Scientist: The target is a DUF3795 domain-containing protein, with this sequence: MMSGDRDIFEPTLTRCGYRCDLCLAYRRNVEIHPFNQQLLSDGWYQYFGFRIEPEKIICDGCMANGPILIDRTCPVRPCVIARGIENCSACANFACEKLQERIVEYDEVYTRIGGKIPDDDYLNFIQPYENRRRLEHYLKTGEVIR

The starting minibinder is: GRRRKRRLSREYLEMMKRHMRRMERQIDDEAEFLDFLDRTLEMAKQFDDADYEEVRRLSEELLREFRRRQ

Backbone model:
Amino acid sequence: MMSGDRDIFEPTLTRCGYRCDLCLAYRRNVEIHPFNQQLLSDGWYQYFGFRIEPEKIICDGCMANGPILIDRTCPVRPCVIARGIENCSACANFACEKLQERIVEYDEVYTRIGGKIPDDDYLNFIQPYENRRRLEHYLKTGEVIR
Amino acid sequence: GRRRKRRLSREYLEMMKRHMRRMERQIDDEAEFLDFLDRTLEMAKQFDDADYEEVRRLSEELLREFRRRQ
């Protein structure tokens, strides 16, 4: 659904394998659709159990220089920077404990929710953060998948 | 000068409406649901008049449905 507006931008793969271009909190996405802030506040609470006030849901993306980020305590970003690698797919300790705390997988969410996930919810709250599969594919092929 | 009001794509507006319907089913507390509707309508004021009216009409319908469920 939302993918049409976001499909015109280049993929923006983060250090932990998220896609900022698909994330509703990404600054340019919020500027196009300010209601994204309310949507994410609700959806993150529903699917992941944390609540952030809508007005605080804006993010410059992990790859920006000096960025405003929602996850201010992320241990992955400084680790990847210090190692001088592009992202976690290039790390010999791939799927380390730092990364595992930020892994989102469809099957785990499906099981925890106990039911079918509506298409809107998958696209908005899950797909941008499905990082393990994206990083594994990137390591094998050099391609950034949805 | 006049500020240009935001016209939504049909796809986004329909997704927004689906979200509003899900929240009506999900929220149990009326004060919480009224707060959600108030915030949604305040945001919708920046939409073009026709899009705003669609959101406003749905919010009225959902409030009636919420109260029937109580």

Colleague: All the structures and binding effects here come from computation rather than measurement.

Scientist: The first design combines Y12K and R22Q in binder helix 1. Y12 packs against target M2, H33 and F35 and hydrogen-bonds to N36, while R22 forms salt bridges with target D120 and D121. What happens?

Colleague: Predicted binding is greatly reduced, and no reliable bound arrangement emerges. Losing the ring, the charge pairs or both could be responsible.

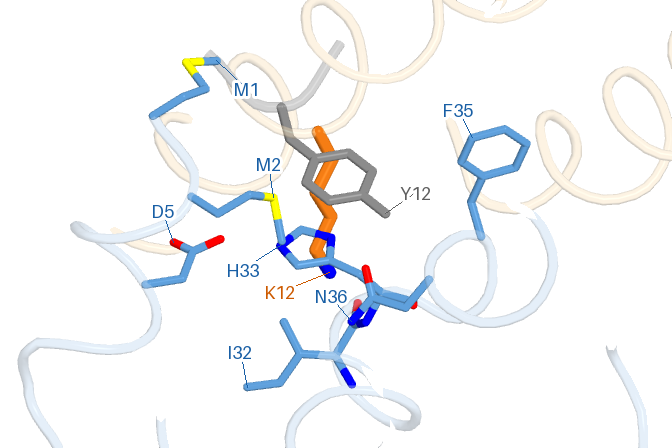
Y12K laid onto the earlier design's pose near target H33, F35 and N36, with the old side chain gray, the new one orange and target residues blue. Here and below, any dashes link polar atoms that lie close in one sampled model; the text follows the consensus of the predictions, so the two can differ.

Scientist: What about M23Q and Q26R, further along that helix? M23 rests on target D42, and Q26 on target Q46.

Colleague: The pair is expected to enhance affinity, so this becomes the current lead. Both contacts persist, though R26 sits near the like-charged target R51. Polar glutamine may suit an aspartate neighbor, but neither mutation can be credited alone.

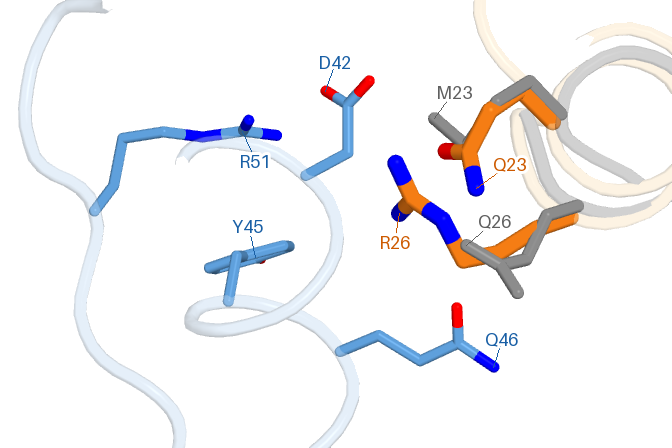
M23Q and Q26R beside target D42, Q46 and R51.

Scientist: Next are R6W and Y12E. R6, in the binder's opening loop, hydrogen-bonds to the backbone of target E31 and I32 and touches P34. Y12 contacts target H33 and N36.

Colleague: Predicted binding is sharply reduced. W6 lies against the same three residues without the hydrogen bonds. E12 bonds to H33 but loses N36, and binder M15 and F36 lose contacts too. A short, charged side chain probably replaces tyrosine poorly.

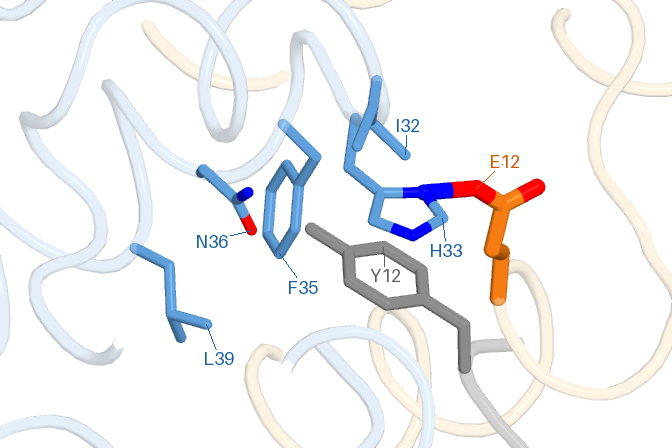
Y12E near target H33, F35 and N36.

Scientist: And T40V with A44M, in helix 2? T40 packs against target F35, while A44 has no lasting target contact.

Colleague: Predicted binding is improved, making this the current lead, with Q23 and R26 carried forward. V40 still meets F35, and trading a hydroxyl for a methyl plausibly suits that aromatic ring. M44 makes no stable contact, though it could help indirectly. Binder Y12 also gains target M1, and binder F47 gains target P34.

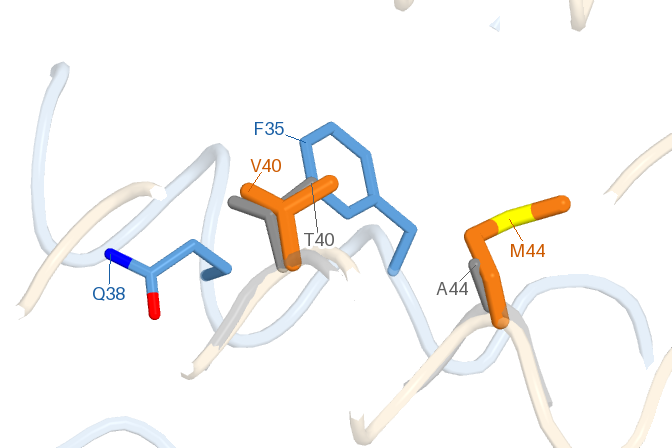
T40V and A44M with target F35 and Q38.

Scientist: How do R6P and K17M fare? R6 bonds to the backbone of target E31 and I32, and K17 in helix 1 has no regular partner.

Colleague: Predicted binding is essentially unchanged. Neither new residue holds onto the target, which suggests those backbone bonds are dispensable.

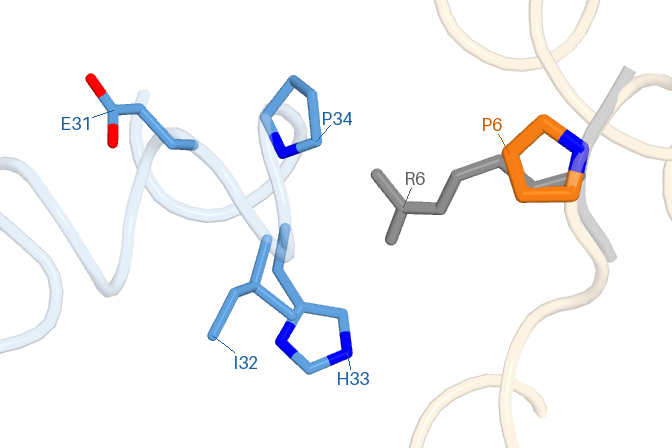
R6P near target E31, I32 and P34.

Scientist: Consider R22F and R26V. In the current lead, R22 touches target P118 and pairs with D120, while R26 bonds to target Q46 and pairs with D121.

Colleague: Expected affinity stays about the same. F22 settles against target Q46, and V26 loses contact. These salt bridges seem optional, although the new packing may offset their loss.

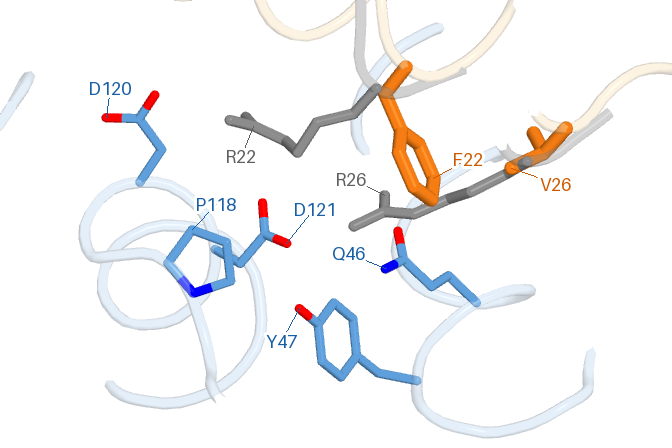
R22F and R26V with target Q46, P118, D120 and D121.

Scientist: What of E11W with M43Q? E11 in helix 1 touches target M2 near the like-charged D5. M43 in helix 2 packs against target P34 and F35.

Colleague: There is no real change in predicted binding. W11 only grazes target M1, M2 and H33, and Q43 just brushes P34 and F35. Relief of repulsion might balance the lost packing.

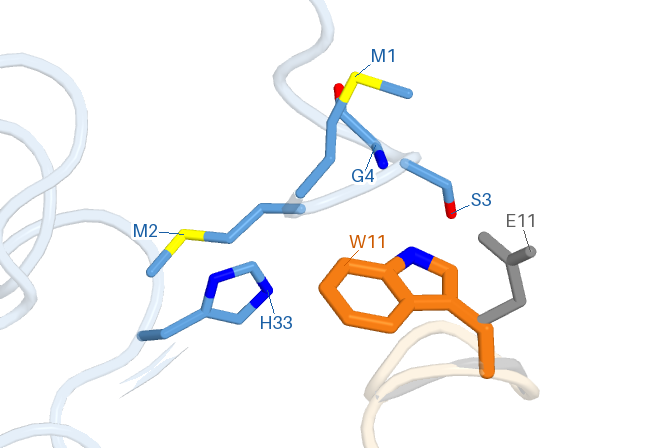
E11W near target M1, M2 and H33.

Scientist: Now R18S and Q46A. R18 in helix 1 forms a salt bridge with target D120, and the binder's own Q46, in helix 2, rests on target P34.

Colleague: This is expected to reduce affinity greatly, and the binder has no dependable placement. Serine cannot replace the charge pair, but shortening binder Q46 may also matter.

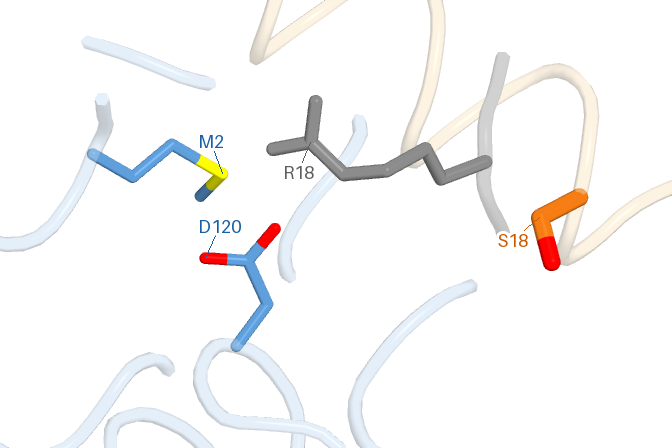
R18S with target M2 and D120.

Scientist: Suppose R18M comes with E32S. R18 pairs with target D120, and E32 in helix 2 skims target R51.

Colleague: Predicted binding is again much reduced. Neither replacement keeps a contact, and binder M15 comes away from D120. Methionine is long but uncharged, so position 18 probably needs more than reach.

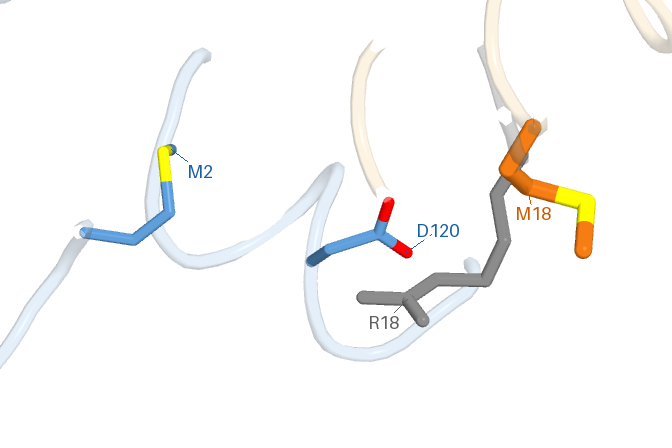
R18M with target M2 and D120.

Scientist: And Y12R with Q23T? Y12 lies against target M1, H33 and F35 and bonds to N36. Q23 touches target D42.

Colleague: Expected affinity falls steeply, with no trustworthy model of the complex. Arginine can donate hydrogen bonds but may not fit like tyrosine. Threonine's share is unknown.

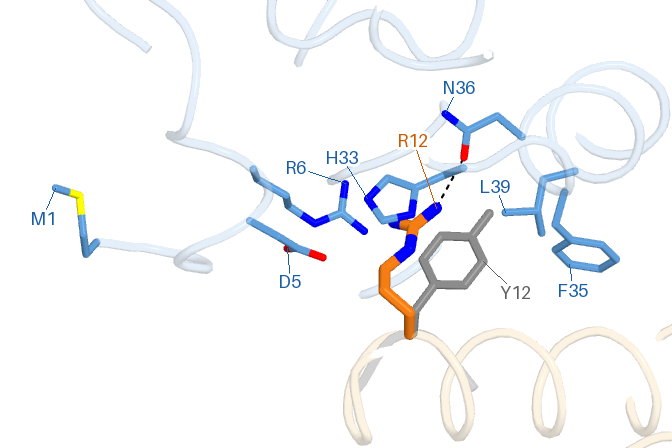
Y12R among target M1, H33, F35 and N36.

Scientist: What about L8I and R22H? L8 in the opening loop brushes target H33, and R22 contacts target P118 and D120.

Colleague: Predicted binding is about unchanged. I8 has no persistent contact, and H22 hydrogen-bonds to target Q46. Binder R26 stops packing there and nears target R51. Position 22 again appears to manage without its salt bridge.

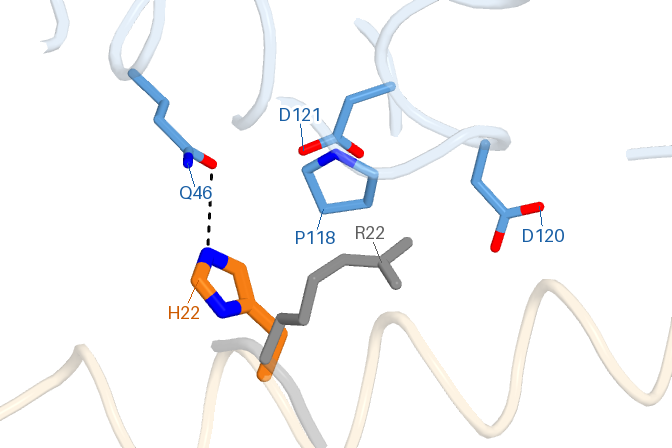
R22H near target Q46, P118 and D120.

Scientist: Take Y12W with R18H. Y12 occupies the patch around target H33, F35 and N36, and R18 pairs with target D120.

Colleague: A large reduction in affinity is expected, and no convincing bound position is found. Tryptophan is bulkier and lacks the hydroxyl, while histidine is short and mostly neutral. Either could explain it.

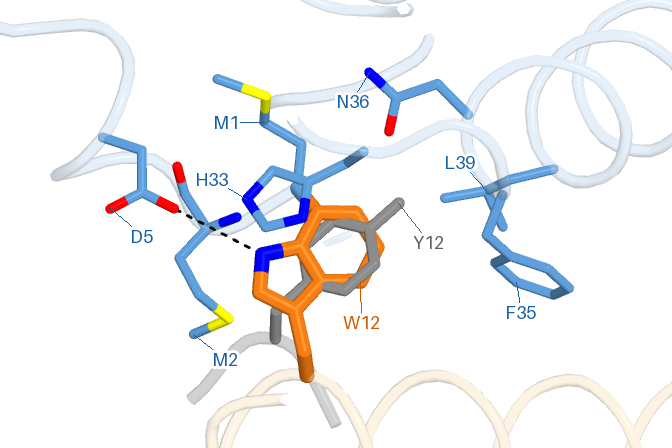
Y12W among target M1, H33, F35 and N36.

Scientist: How about Y12R with V40A? Both original residues touch target F35, and Y12 also bonds to N36.

Colleague: Predicted binding is severely reduced, leaving the binder's placement uncertain. Both mutations probably remove packing around F35. Every Y12 replacement so far fares badly, though always alongside another mutation.

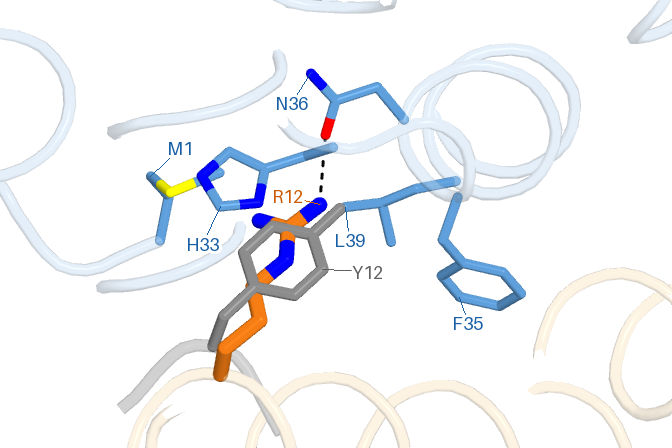
Y12R near target H33, F35 and N36.

Scientist: Next, E32L and R39E in helix 2. E32 lightly touches target R51, and R39 forms a salt bridge with target E55.

Colleague: These are expected to reduce affinity. L32 has no stable contact, and E39 only grazes target Q38. The charge reversal is the likelier cause, since it replaces attraction to E55 with possible repulsion.

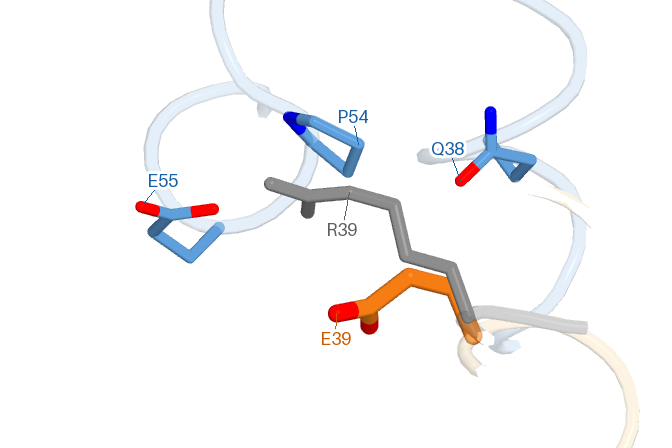
R39E with target Q38, P54 and E55.

Scientist: And Q23M with F47E? Q23 rests on target D42, and F47, in the loop after helix 2, on target P34.

Colleague: Predicted binding holds roughly level. M23 keeps the D42 contact, while E47 hardly reaches P34. The ring seems expendable, and restoring methionine casts doubt on glutamine's part in the earlier gain.

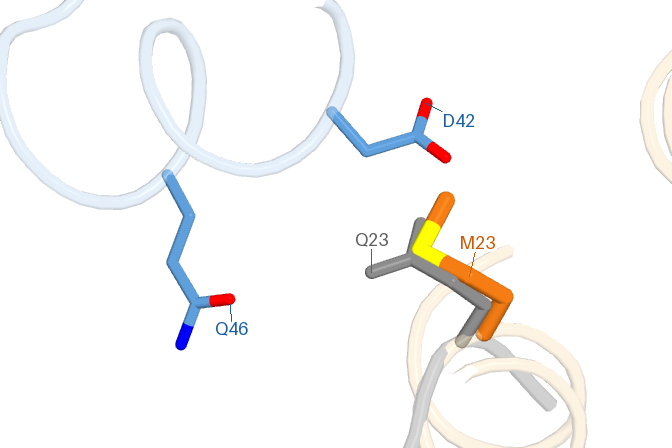
Q23M beside target D42 and Q46.

Scientist: What do R6Y and Q23R do? R6 bonds to the backbone of target E31 and I32, and Q23 touches target D42.

Colleague: They are expected to reduce affinity markedly. Y6 packs against target P34, and R23 keeps D42 but approaches target R51. Binder E11 and Y12 lose target M2 and M1, respectively. Since proline is tolerated at 6, lost hydrogen bonds explain little. Aromatic bulk there or repulsion at 23 is more plausible.

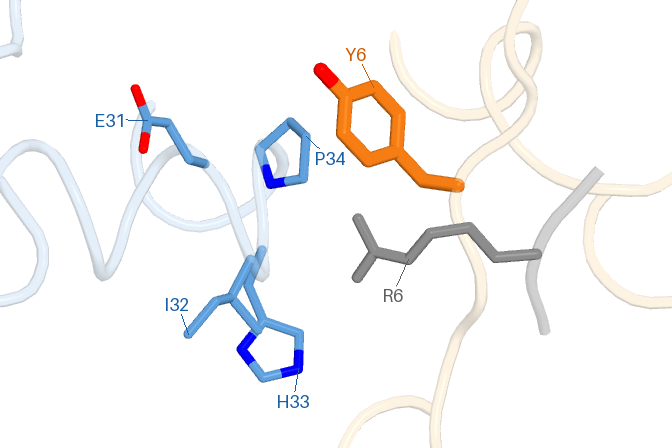
R6Y near target E31, I32 and P34.

Scientist: How does R18H fare with F47R? R18 pairs with target D120, and F47 packs against target P34.

Colleague: Predicted binding is greatly reduced. H18 loses the target, and R47 makes only glancing contact with P34. Binder Y12 and M15 gain contacts with target F35, apparently without compensating. Because glutamate is tolerated at 47, the missing salt bridge is the likelier cause.

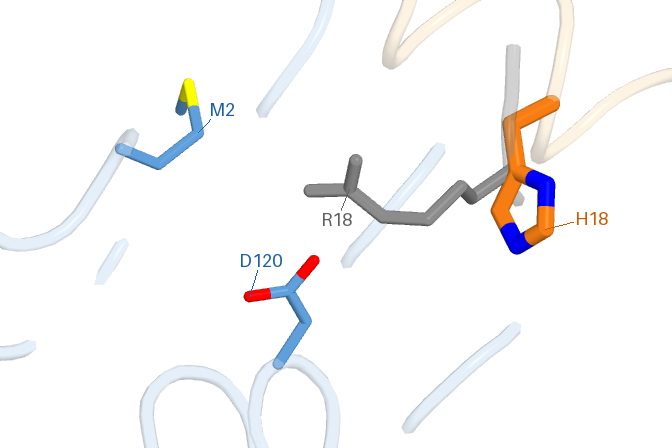
R18H with target M2 and D120.

Scientist: Which design is best overall?

Colleague: The one carrying M23Q, Q26R, T40V and A44M, with improved predicted binding over the start and a confidently modelled interface: GRRRKRRLSREYLEMMKRHMRRQERRIDDEAEFLDFLDRVLEMMKQFDDADYEEVRRLSEELLREFRRRQ

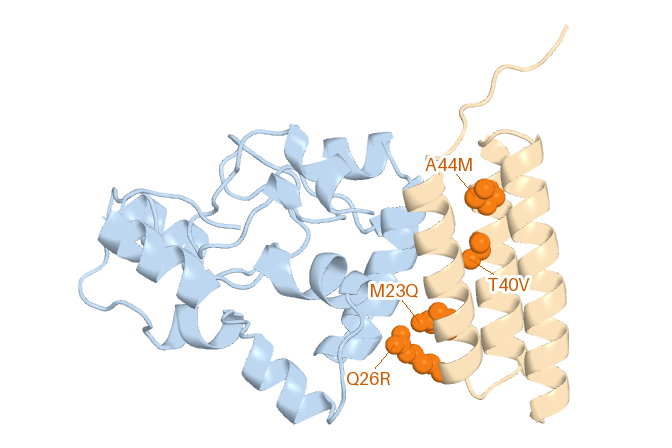
The whole final complex, with the target pale blue, the binder pale orange and side chains that differ from the start as orange spheres.

Scientist: So what does this target want from a binder?

Colleague: The predictions favor tyrosine at binder position 12, packing against target H33 and F35 and bonding to N36, and arginine at 18, paired with target D120. Every design replacing either fares far worse, although none isolates the mutation. They also favor arginine at 39 facing target E55, and the V40 and M44 combination, with valine against target F35. Binder M15, M16, H19 and F36 contact the target too, but are never varied.

Binder positions 11, 22, 26, 43 and 47 appear more forgiving, and 23 accepts glutamine or methionine. Avoid replacing Y12 or R18 or putting an acid at 39. More tentatively, avoid large aromatics at 6 and arginine at 23, near target R51.